Design review of a nanobody against an iron-molybdenum cofactor biosynthesis domain protein

The target is a dinitrogenase iron-molybdenum cofactor biosynthesis domain-containing protein from Candidatus Methanomassiliicoccus intestinalis, possibly a single domain of it. Its site combines an acidic loop with a neighbouring stretch of strand rich in aromatic residues. The binder is a nanobody (VHH). No experiment stands behind the structures or binding outcomes described here; all are predictions.

Target sequence: MKLCVSAEDPELESLVAEEFGHADYFIIYDSETREWNAYPNEATISAEGSGIMAAEQVVKLGPEVVLTGFVGPHGKKILEDAGIKLVFDEDGTVRSSIDRWLKKQ

Starting nanobody: QVQLVESGGGLVQPGGSLRLSCAASGSIFDFYYVGWYRQAPGEQRESVASMRSSGSIYYADSVKGRFTISRDNAKNTVALQMNSLKPEDTAVYYCHALEPGKYPVVQYWGQGTQVTVSS

Predicted starting complex, target first:
């Protein structure tokens, strides 16, 4: 299963970024191989349209689920229209958020 | 492009000290992150200590006050000074670095150096 976590830093000990569109990085984690990659949020590089641009970027990365604090309404619609599951109110480290969610599955 | 090589591992008694070094073939002080992971038998790889390009430093709770990360920009090396070693510190220690400005962020791993703390 491919998970996406909004992150402040490009590694698993990073804090989960509270606001999806303003995250500095998206971490893509494969729960079967335990391998991961960090992707700079291209919307953070751009000053405008960050929620929409971030959601479009994440759709292209192809996760099945997004773990984040919250998502603005425009980004939420884009992610949901792509069939991506959204998990809100995540906090702590990226690693702890992933472990907590996987334990519920 | 960048190659990371660890050295300084070995066998030491509890309470002893070791100094690990990570040499890089390219500049690592421009990297977002450089640090040390460890993996004990049957366990997942865990972050031990790291240094960001900003100078911010992280330590795992289990090593705080005992381990010190430092870097020598002129020699392009990063070191981990490990004091008051415990049997629980026994693991393979890996140098790890994150190169910014790439999509995705590029990860570099050393091949690891064994640290064994045993009487």
């Amino acid at each position: 299963m491919k998970l996406c976590v909004s992150a402040e830093d490009p590694e698993l000990e990073s804090l989960v970024a509270e606001e999806f569109g303003h995250a500095d990085y998206f971490i893509i984690y494969d729960s079967e191989t335990r391998e991961w990659n960090a992707y700079p949020n291209e919307a953070t590089i751009s000053a405008e349209g960050s929620g929409i641009m971030a959601a479009e970027q994440v759709v292209k990365l192809g996760p099945e689920v997004v773990l984040t604090g919250f998502v603005g309404p425009h980004g939420k619609k884009i992610l949901e229209d792509a069939g991506i599951k959204l998990v809100f109110d995540e906090d702590g480290t990226v690693r702890s958020s992933i472990d907590r969610w996987l334990k519920k599955q | 492009q960048v190659q990371l090589v660890e050295s300084g591992g070995g066998l030491v008694q509890p309470g002893g000290s070791l100094r690990l070094s990570c040499a890089a073939s390219g500049s690592i002080f421009d990297f977002y992150y450089v640090g040390w992971y460890r993996q004990a038998p049957g366990e997942q790889r865990e972050s031990v200590a790291s240094m960001r390009s900003s100078g911010s430093i992280y330590y795992a709770d289990s090593v705080k006050g005992r381990f010190t990360i430092s870097r020598d920009n002129a020699k392009n090396t990063v070191a981990l000074q490990m004091n008051s070693l415990k049997p629980e510190d026994t693991a393979v220690y890996y140098c790890h670095a994150l190169e910014p400005g790439k999509y995705p962020v590029v990860q570099y791993w050393g091949q690891g150096t064994q640290v064994t703390v045993s009487s």

Numbering runs sequentially along each chain and follows no antibody scheme. The target's loop presents Asp9, Pro10, Glu11, Glu13 and Ser14. Its strands supply Tyr25, Arg34 and the run from Trp36 to Pro40, with Glu42 in a helix just beyond.

In the starting model, the nanobody's Tyr32 and Tyr33 (CDR1), Arg52 (CDR2) and Leu98 (CDR3) face the loop. The rest of the CDR3 contacts, from His96, Tyr103, Pro104, Val105 and Gln107, lie mostly along the strand. Every substitution is in the nanobody, and each variant is built on and compared with the current lead, the best design so far.

1. Following Leu98→Met in CDR3, the binder is predicted to bind the target more weakly. Leucine rests against the target's Pro10 and Glu11. Methionine keeps Pro10 but trades Glu11 for Trp36, and the binder's Tyr32 stops packing against Asp9. Both side chains are hydrophobic, so the branched, less flexible shape of leucine probably suits this spot better.

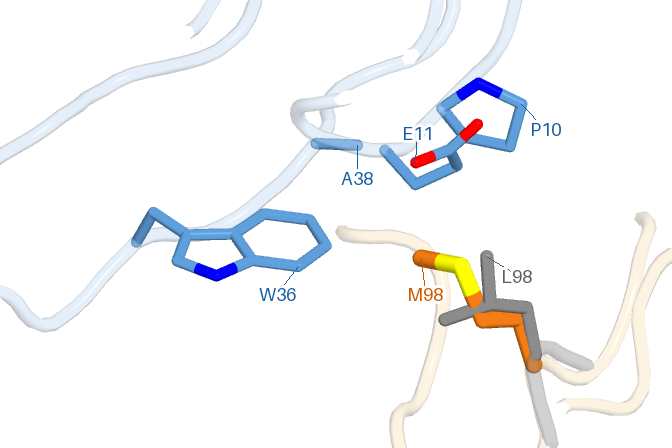
Leu98→Met beside target Pro10, Glu11, Trp36 and Ala38, with the old side chain in gray, the new one in orange and target residues in blue. The close-ups each come from a single predicted structure, whose polar contacts are dashed; the description keeps to bonds found in a majority of the models.

2. Leu98→Ala with Lys102→Gly, both in CDR3, seems to hurt predicted binding badly. Alanine reaches neither Pro10 nor Glu11 on the target, while position 102 only grazes Pro40 before and after. The pose shifts, and the binder's Tyr33 takes over from Tyr32 at Asp9 and Pro10. The missing leucine bulk is the likelier cause, though glycine could also loosen the loop.

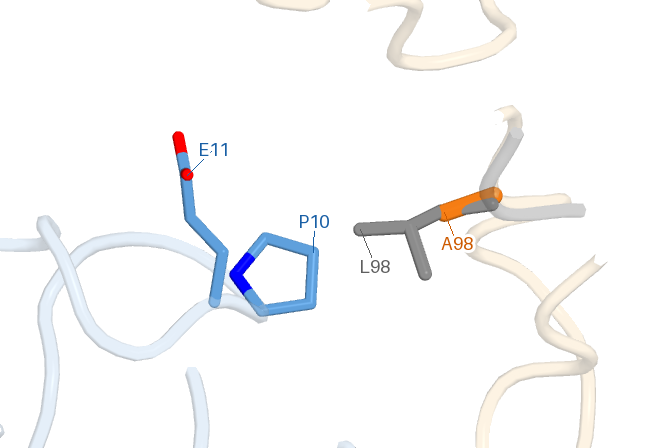
Leu98→Ala near target Pro10 and Glu11.

3. Following Val105→Leu in CDR3, the target is expected to be bound about as well as by the current lead. Valine sits among the target's Pro10, Tyr25, Ala38 and Pro40 and forms a backbone-to-backbone hydrogen bond with Ala38. Leucine keeps that bond and the surrounding rings, but loses the packing against Ala38, and the binder's Leu98 slips off Glu11. This hydrophobic patch apparently accepts a slightly larger aliphatic residue without rewarding it, so valine stays.

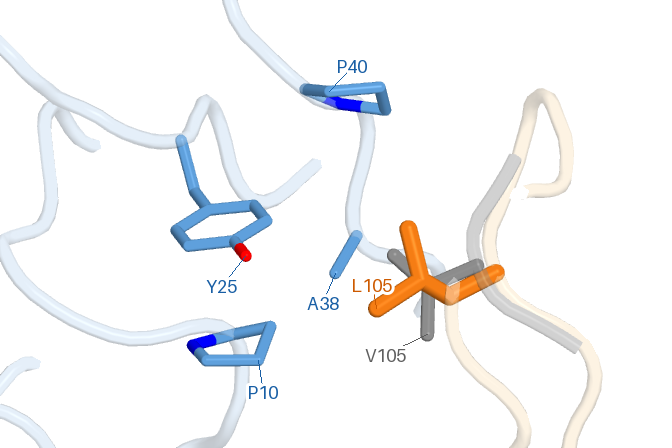
Val105→Leu among target Pro10, Tyr25, Ala38 and Pro40.

4. Against the target, Tyr32→Lys in CDR1 with Pro104→Ile in CDR3 makes for a better predicted binder. Lysine gives up the tyrosine's hydrogen bond to Asp9 and its packing against Asp9 and Pro10, and finds no lasting partner. Isoleucine lies against the target's Asn37 and Tyr39, as proline does. Elsewhere in the binder, Tyr33 moves from Glu11 to Pro10, Arg52 gains a hydrogen bond to the Glu13 backbone, and Tyr103 leaves Tyr39 and Pro40. Isoleucine may favor an extended backbone beside the strand, and lysine may complement the acidic loop at a distance, but their effects cannot be separated. This variant becomes the current lead.

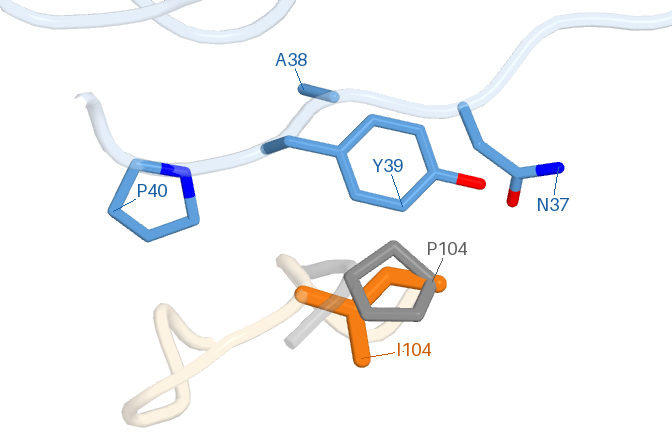
Pro104→Ile alongside target Asn37, Ala38, Tyr39 and Pro40.

5. The Leu98→Phe variant, set against the current lead, is predicted to be a far weaker binder. In the lead, this CDR3 leucine touches the target's Pro10, Glu11 and Trp36, spanning loop and strand. With phenylalanine, no reliable arrangement of the complex emerges. A rigid ring is plausibly too large for that space.

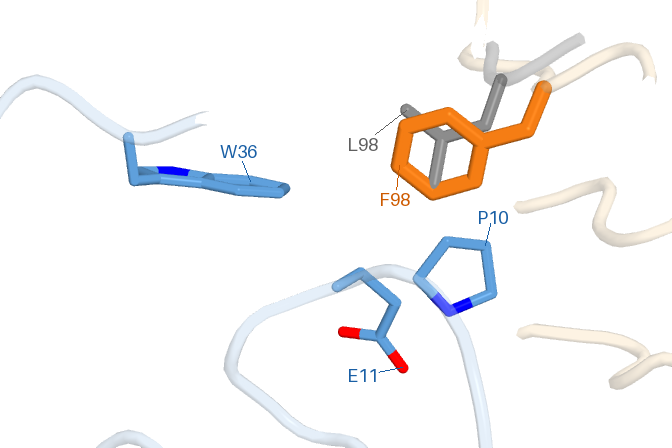
Leu98→Phe near target Pro10, Glu11 and Trp36.

6. Carrying Tyr103→Trp and Ile104→Val in CDR3, the binder forms a weaker modelled interaction than the current lead does. Tryptophan meets the target's Glu42 just as tyrosine does. Valine, one carbon shorter than isoleucine, keeps Tyr39 but no longer reaches Asn37. That lost contact is the visible difference and a reasonable suspect, although a cost from the larger ring at 103 cannot be excluded.

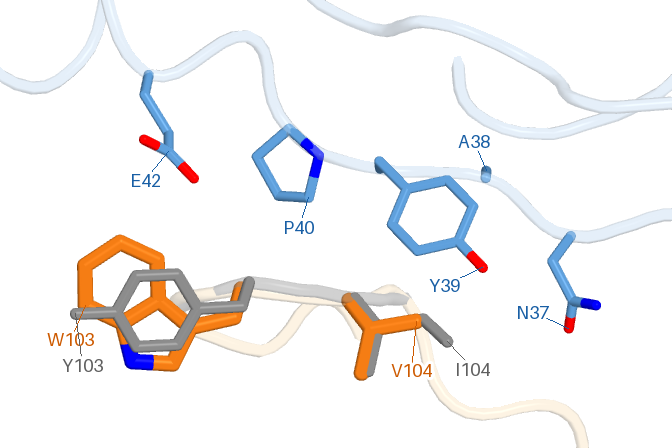
Tyr103→Trp and Ile104→Val beside target Asn37, Tyr39, Pro40 and Glu42.

7. Following Ser50→Lys in CDR2 and Pro100→Trp in CDR3, the binder is predicted to bind much more weakly. In the lead, Ser50 hydrogen-bonds to the target's Glu11 and Pro100 lies at the fringe of Tyr25. The variant cannot be placed on the target with confidence. Lysine has a suitable charge for Glu11 but may be too long, while tryptophan may crowd the interface or reshape CDR3. Either could be responsible.

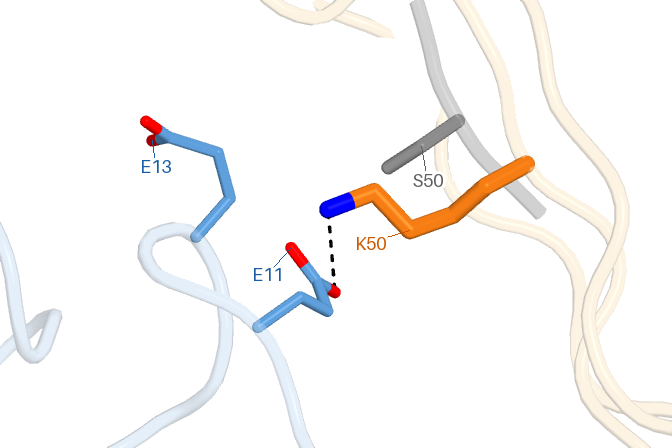
Ser50→Lys near target Glu11 and Glu13.

8. Ser53→Arg in CDR2 seems not to matter for predicted binding. The serine's hydrogen bond to the target's Asp9 disappears, and arginine settles on no target residue despite the acidic surroundings. The bond appears dispensable, and a nearby positive charge is evidently no guarantee of a salt bridge. The lead keeps serine.

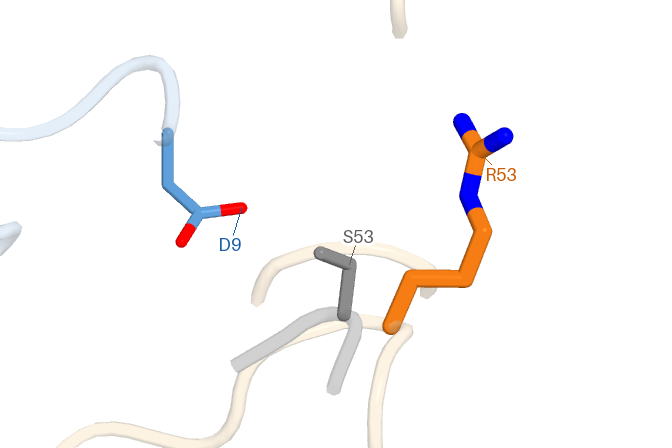
Ser53→Arg near target Asp9.

9. Following Tyr33→Phe in CDR1 and Tyr58→Leu in CDR2, the target should be bound about as well as before, according to the prediction. Phenylalanine retains the contacts with the target's Asp9 and Pro10, and leucine retains the one with Glu13. The binder's Arg52 newly touches Leu15, and its Ser53 backbone hydrogen-bonds to Asp9, with no net benefit. Neither tyrosine hydroxyl appears necessary, and the lead is unchanged.

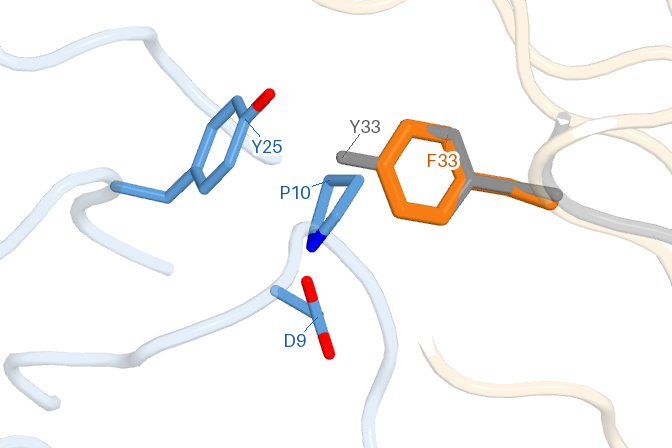
Tyr33→Phe beside target Asp9, Pro10 and Tyr25.

10. Against the target, Tyr33→Phe with Ser53→Val makes for an essentially unchanged binder in the model. This time phenylalanine holds neither Asp9 nor Pro10. Valine exchanges the serine's hydrogen bond to Asp9 for contact with Pro10, and the binder's Tyr103 leaves Glu42. Valine may partly stand in for the ring, or these contacts may simply be worth little. Neither substitution is kept.

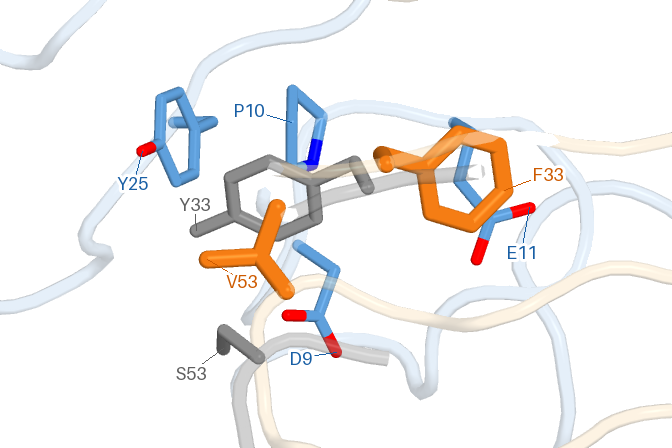
Tyr33→Phe and Ser53→Val near target Asp9, Pro10, Glu11 and Tyr25.

11. The Leu98→Glu variant, set against the current lead, is a much weaker binder by prediction. Leucine's contacts with the target's Pro10, Glu11 and Trp36 give way to a complex with no dependable binding geometry. Glutamate would put a negative charge between nonpolar rings and next to Glu11, which probably brings both a burial penalty and repulsion.

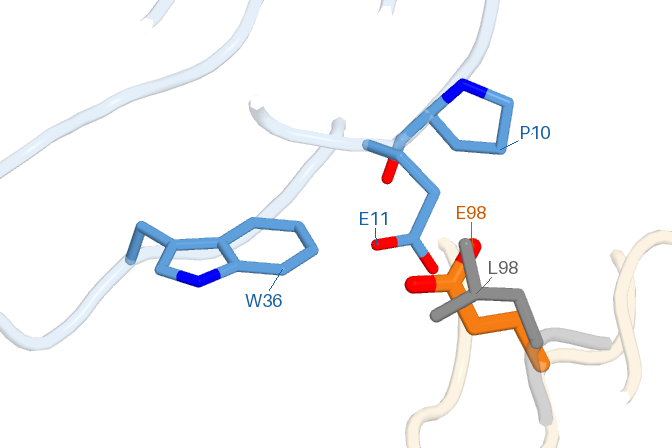
Leu98→Glu near target Pro10, Glu11 and Trp36.

12. Carrying Tyr103→Val in CDR3, the binder forms a computed interaction that roughly matches that of the current lead. Tyrosine leans against the target's Glu42, whereas valine only skims Tyr39 and Pro40. Removing a whole ring at no clear cost suggests that this edge of the interface contributes little. With nothing gained, tyrosine stays.

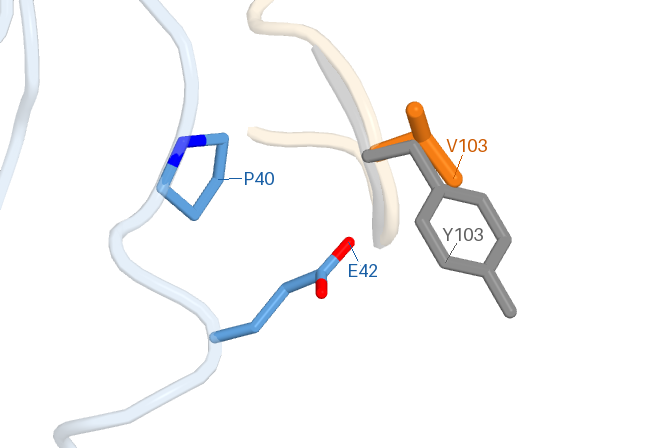
Tyr103→Val near target Pro40 and Glu42.

13. Following Val105→Phe and Gln107→Val in CDR3, the binder is expected to bind far more weakly, and its position on the target becomes uncertain. In the lead, Val105 fills the hydrophobic patch and pairs with the target's Ala38 backbone, while Gln107 lies against Trp36 and hydrogen-bonds to its backbone. Phenylalanine may overfill the patch, and a valine side chain cannot make the glutamine's bond. The loss cannot be assigned to just one of them.

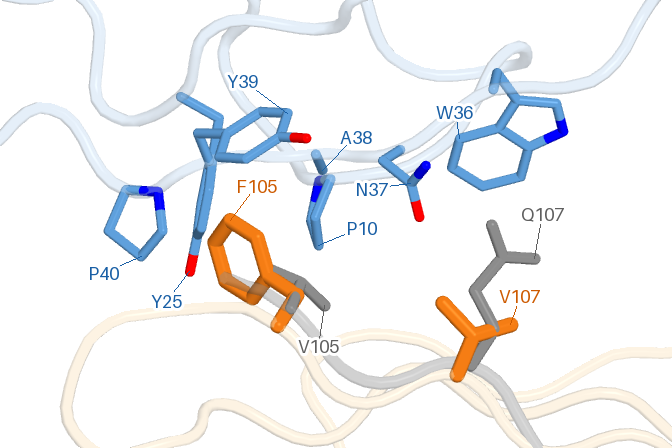
Val105→Phe and Gln107→Val, with the variant laid onto the earlier design's pose, near target Pro10, Tyr25, Trp36, Ala38 and Pro40.

14. Arg52→Thr with Tyr58→Phe, both in CDR2, seems to leave predicted binding about where it is. Threonine loses the arginine's hydrogen bond to the target's Glu13 backbone and makes no persistent contact. Phenylalanine lies against Glu13 as tyrosine does. Arginine looks like a natural partner for an acidic loop, yet this lead does not appear to depend on it. The pair is not carried forward.

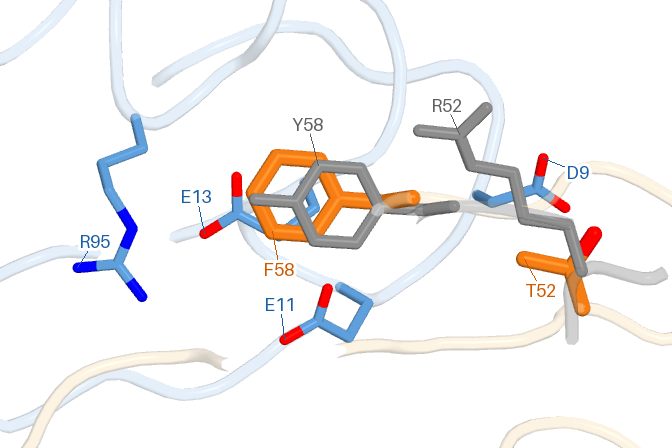
Arg52→Thr and Tyr58→Phe near target Asp9, Glu11, Glu13 and Arg95.

15. Following Val105→Tyr, the target is predicted to be bound less well than by the current lead. Tyrosine keeps the target's Pro10, Tyr25 and Pro40 and the backbone bond to Ala38, but loses the packing against Ala38. It adds a hydrogen bond to Tyr25, and the binder's Tyr33 picks up Glu11. Since leucine loses the same Ala38 packing harmlessly, the ring's bulk or polar tip is the more likely problem.

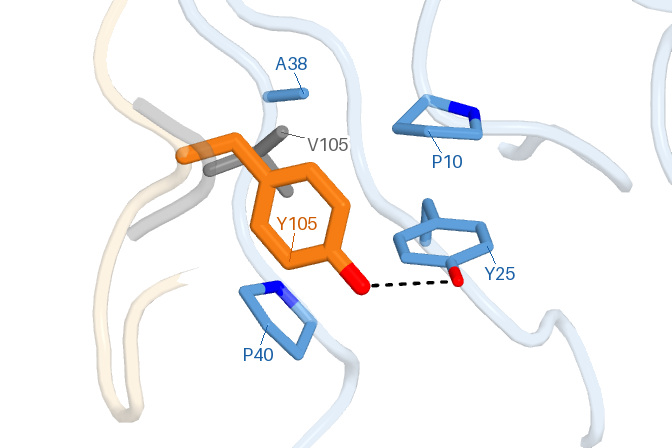
Val105→Tyr among target Pro10, Tyr25, Ala38 and Pro40.

16. Against the target, Gln107→Asn in CDR3 makes for a much worse predicted binder. Glutamine rests against the target's Trp36 and hydrogen-bonds to its backbone. Asparagine offers the same amide on a side chain one methylene shorter, and only brushes Trp36 and Asn37. Because this substitution is made alone, it is good evidence that reach matters here.

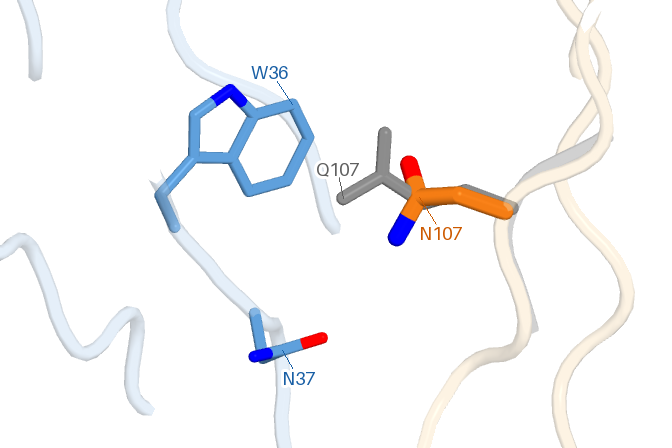
Gln107→Asn beside target Trp36 and Asn37.

17. The variant with Arg52→Pro in CDR2 and Tyr103→Glu in CDR3, set against the current lead, is a roughly equivalent binder in the model. Proline drops the hydrogen bond to the target's Glu13 backbone and has no stable partner. Glutamate gives up Glu42 and makes only glancing contact with Tyr39 and Pro40. Tolerance of such drastic changes again suggests that both positions are secondary. The lead stays as it is.

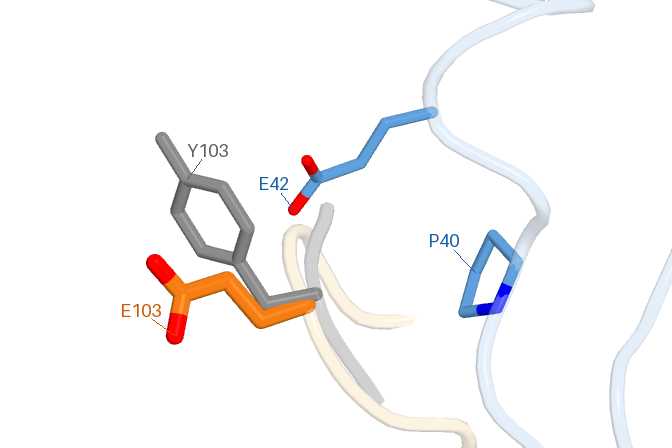
Tyr103→Glu near target Pro40 and Glu42.

18. Carrying Tyr33→Leu in CDR1, the binder forms a stronger predicted interaction than the current lead does. Tyrosine lies against the target's Asp9 and Pro10, whereas leucine turns to Glu11. The binder's Lys32 now reaches Pro10, and Arg52 loses its bond to the Glu13 backbone. Given that the variants with phenylalanine here bring no gain, a smaller aliphatic side chain may let CDR1 settle better against the loop, though the contacts alone do not establish this. The substitution is kept.

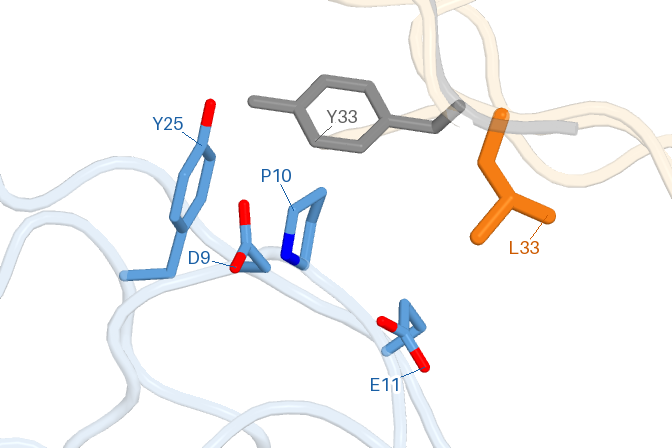
Tyr33→Leu beside target Asp9, Pro10, Glu11 and Tyr25.

The best design overall carries Tyr32→Lys, Tyr33→Leu and Pro104→Ile. It is predicted to bind better than the starting nanobody, with a confidently modelled interface.

Final nanobody: QVQLVESGGGLVQPGGSLRLSCAASGSIFDFKLVGWYRQAPGEQRESVASMRSSGSIYYADSVKGRFTISRDNAKNTVALQMNSLKPEDTAVYYCHALEPGKYIVVQYWGQGTQVTVSS

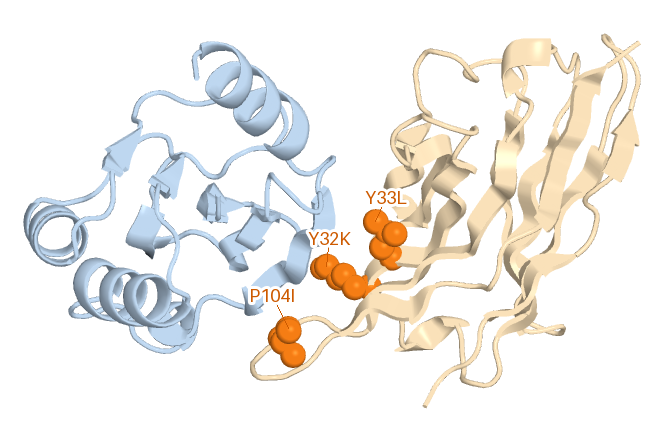
The whole final complex, with the target in pale blue, the binder in pale orange and the side chains that differ from the start as orange spheres.

The predictions favor a binder whose CDR3 lies along the target's strand from Trp36 to Pro40 and reaches across to Pro10. Three binder positions appear to carry this interface. Position 98 wants leucine against Pro10, Glu11 and Trp36. Position 105 wants valine or leucine among Pro10, Tyr25 and Pro40, with its backbone bonded to Ala38. Position 107 wants glutamine, long enough to reach the Trp36 backbone.

Around that core, the predictions favor leucine at 33 against the target's Glu11. They also favor lysine at 32 and isoleucine at 104, the latter against Asn37 and Tyr39, though these two are supported only as a pair. Binder positions 52, 53, 58 and 103 tolerate varied replacements, mostly tried in pairs. Arg52 forms salt bridges with Asp9 and Glu11 in the final model, but its removal is tested only in the preceding lead. The contacts of the binder's Gln44 with Arg34, Ser47 with Glu13 and His96 with Trp36 remain untested.

The predictions argue against methionine, an aromatic ring, a negative charge or probably a very small residue at 98, an aromatic ring at 105, a shorter side chain at 107, and lysine at 50 combined with tryptophan at 100. On this target, side chains of the right size and reach in CDR3 appear to count for more than added hydrogen bonds or charges around the acidic loop.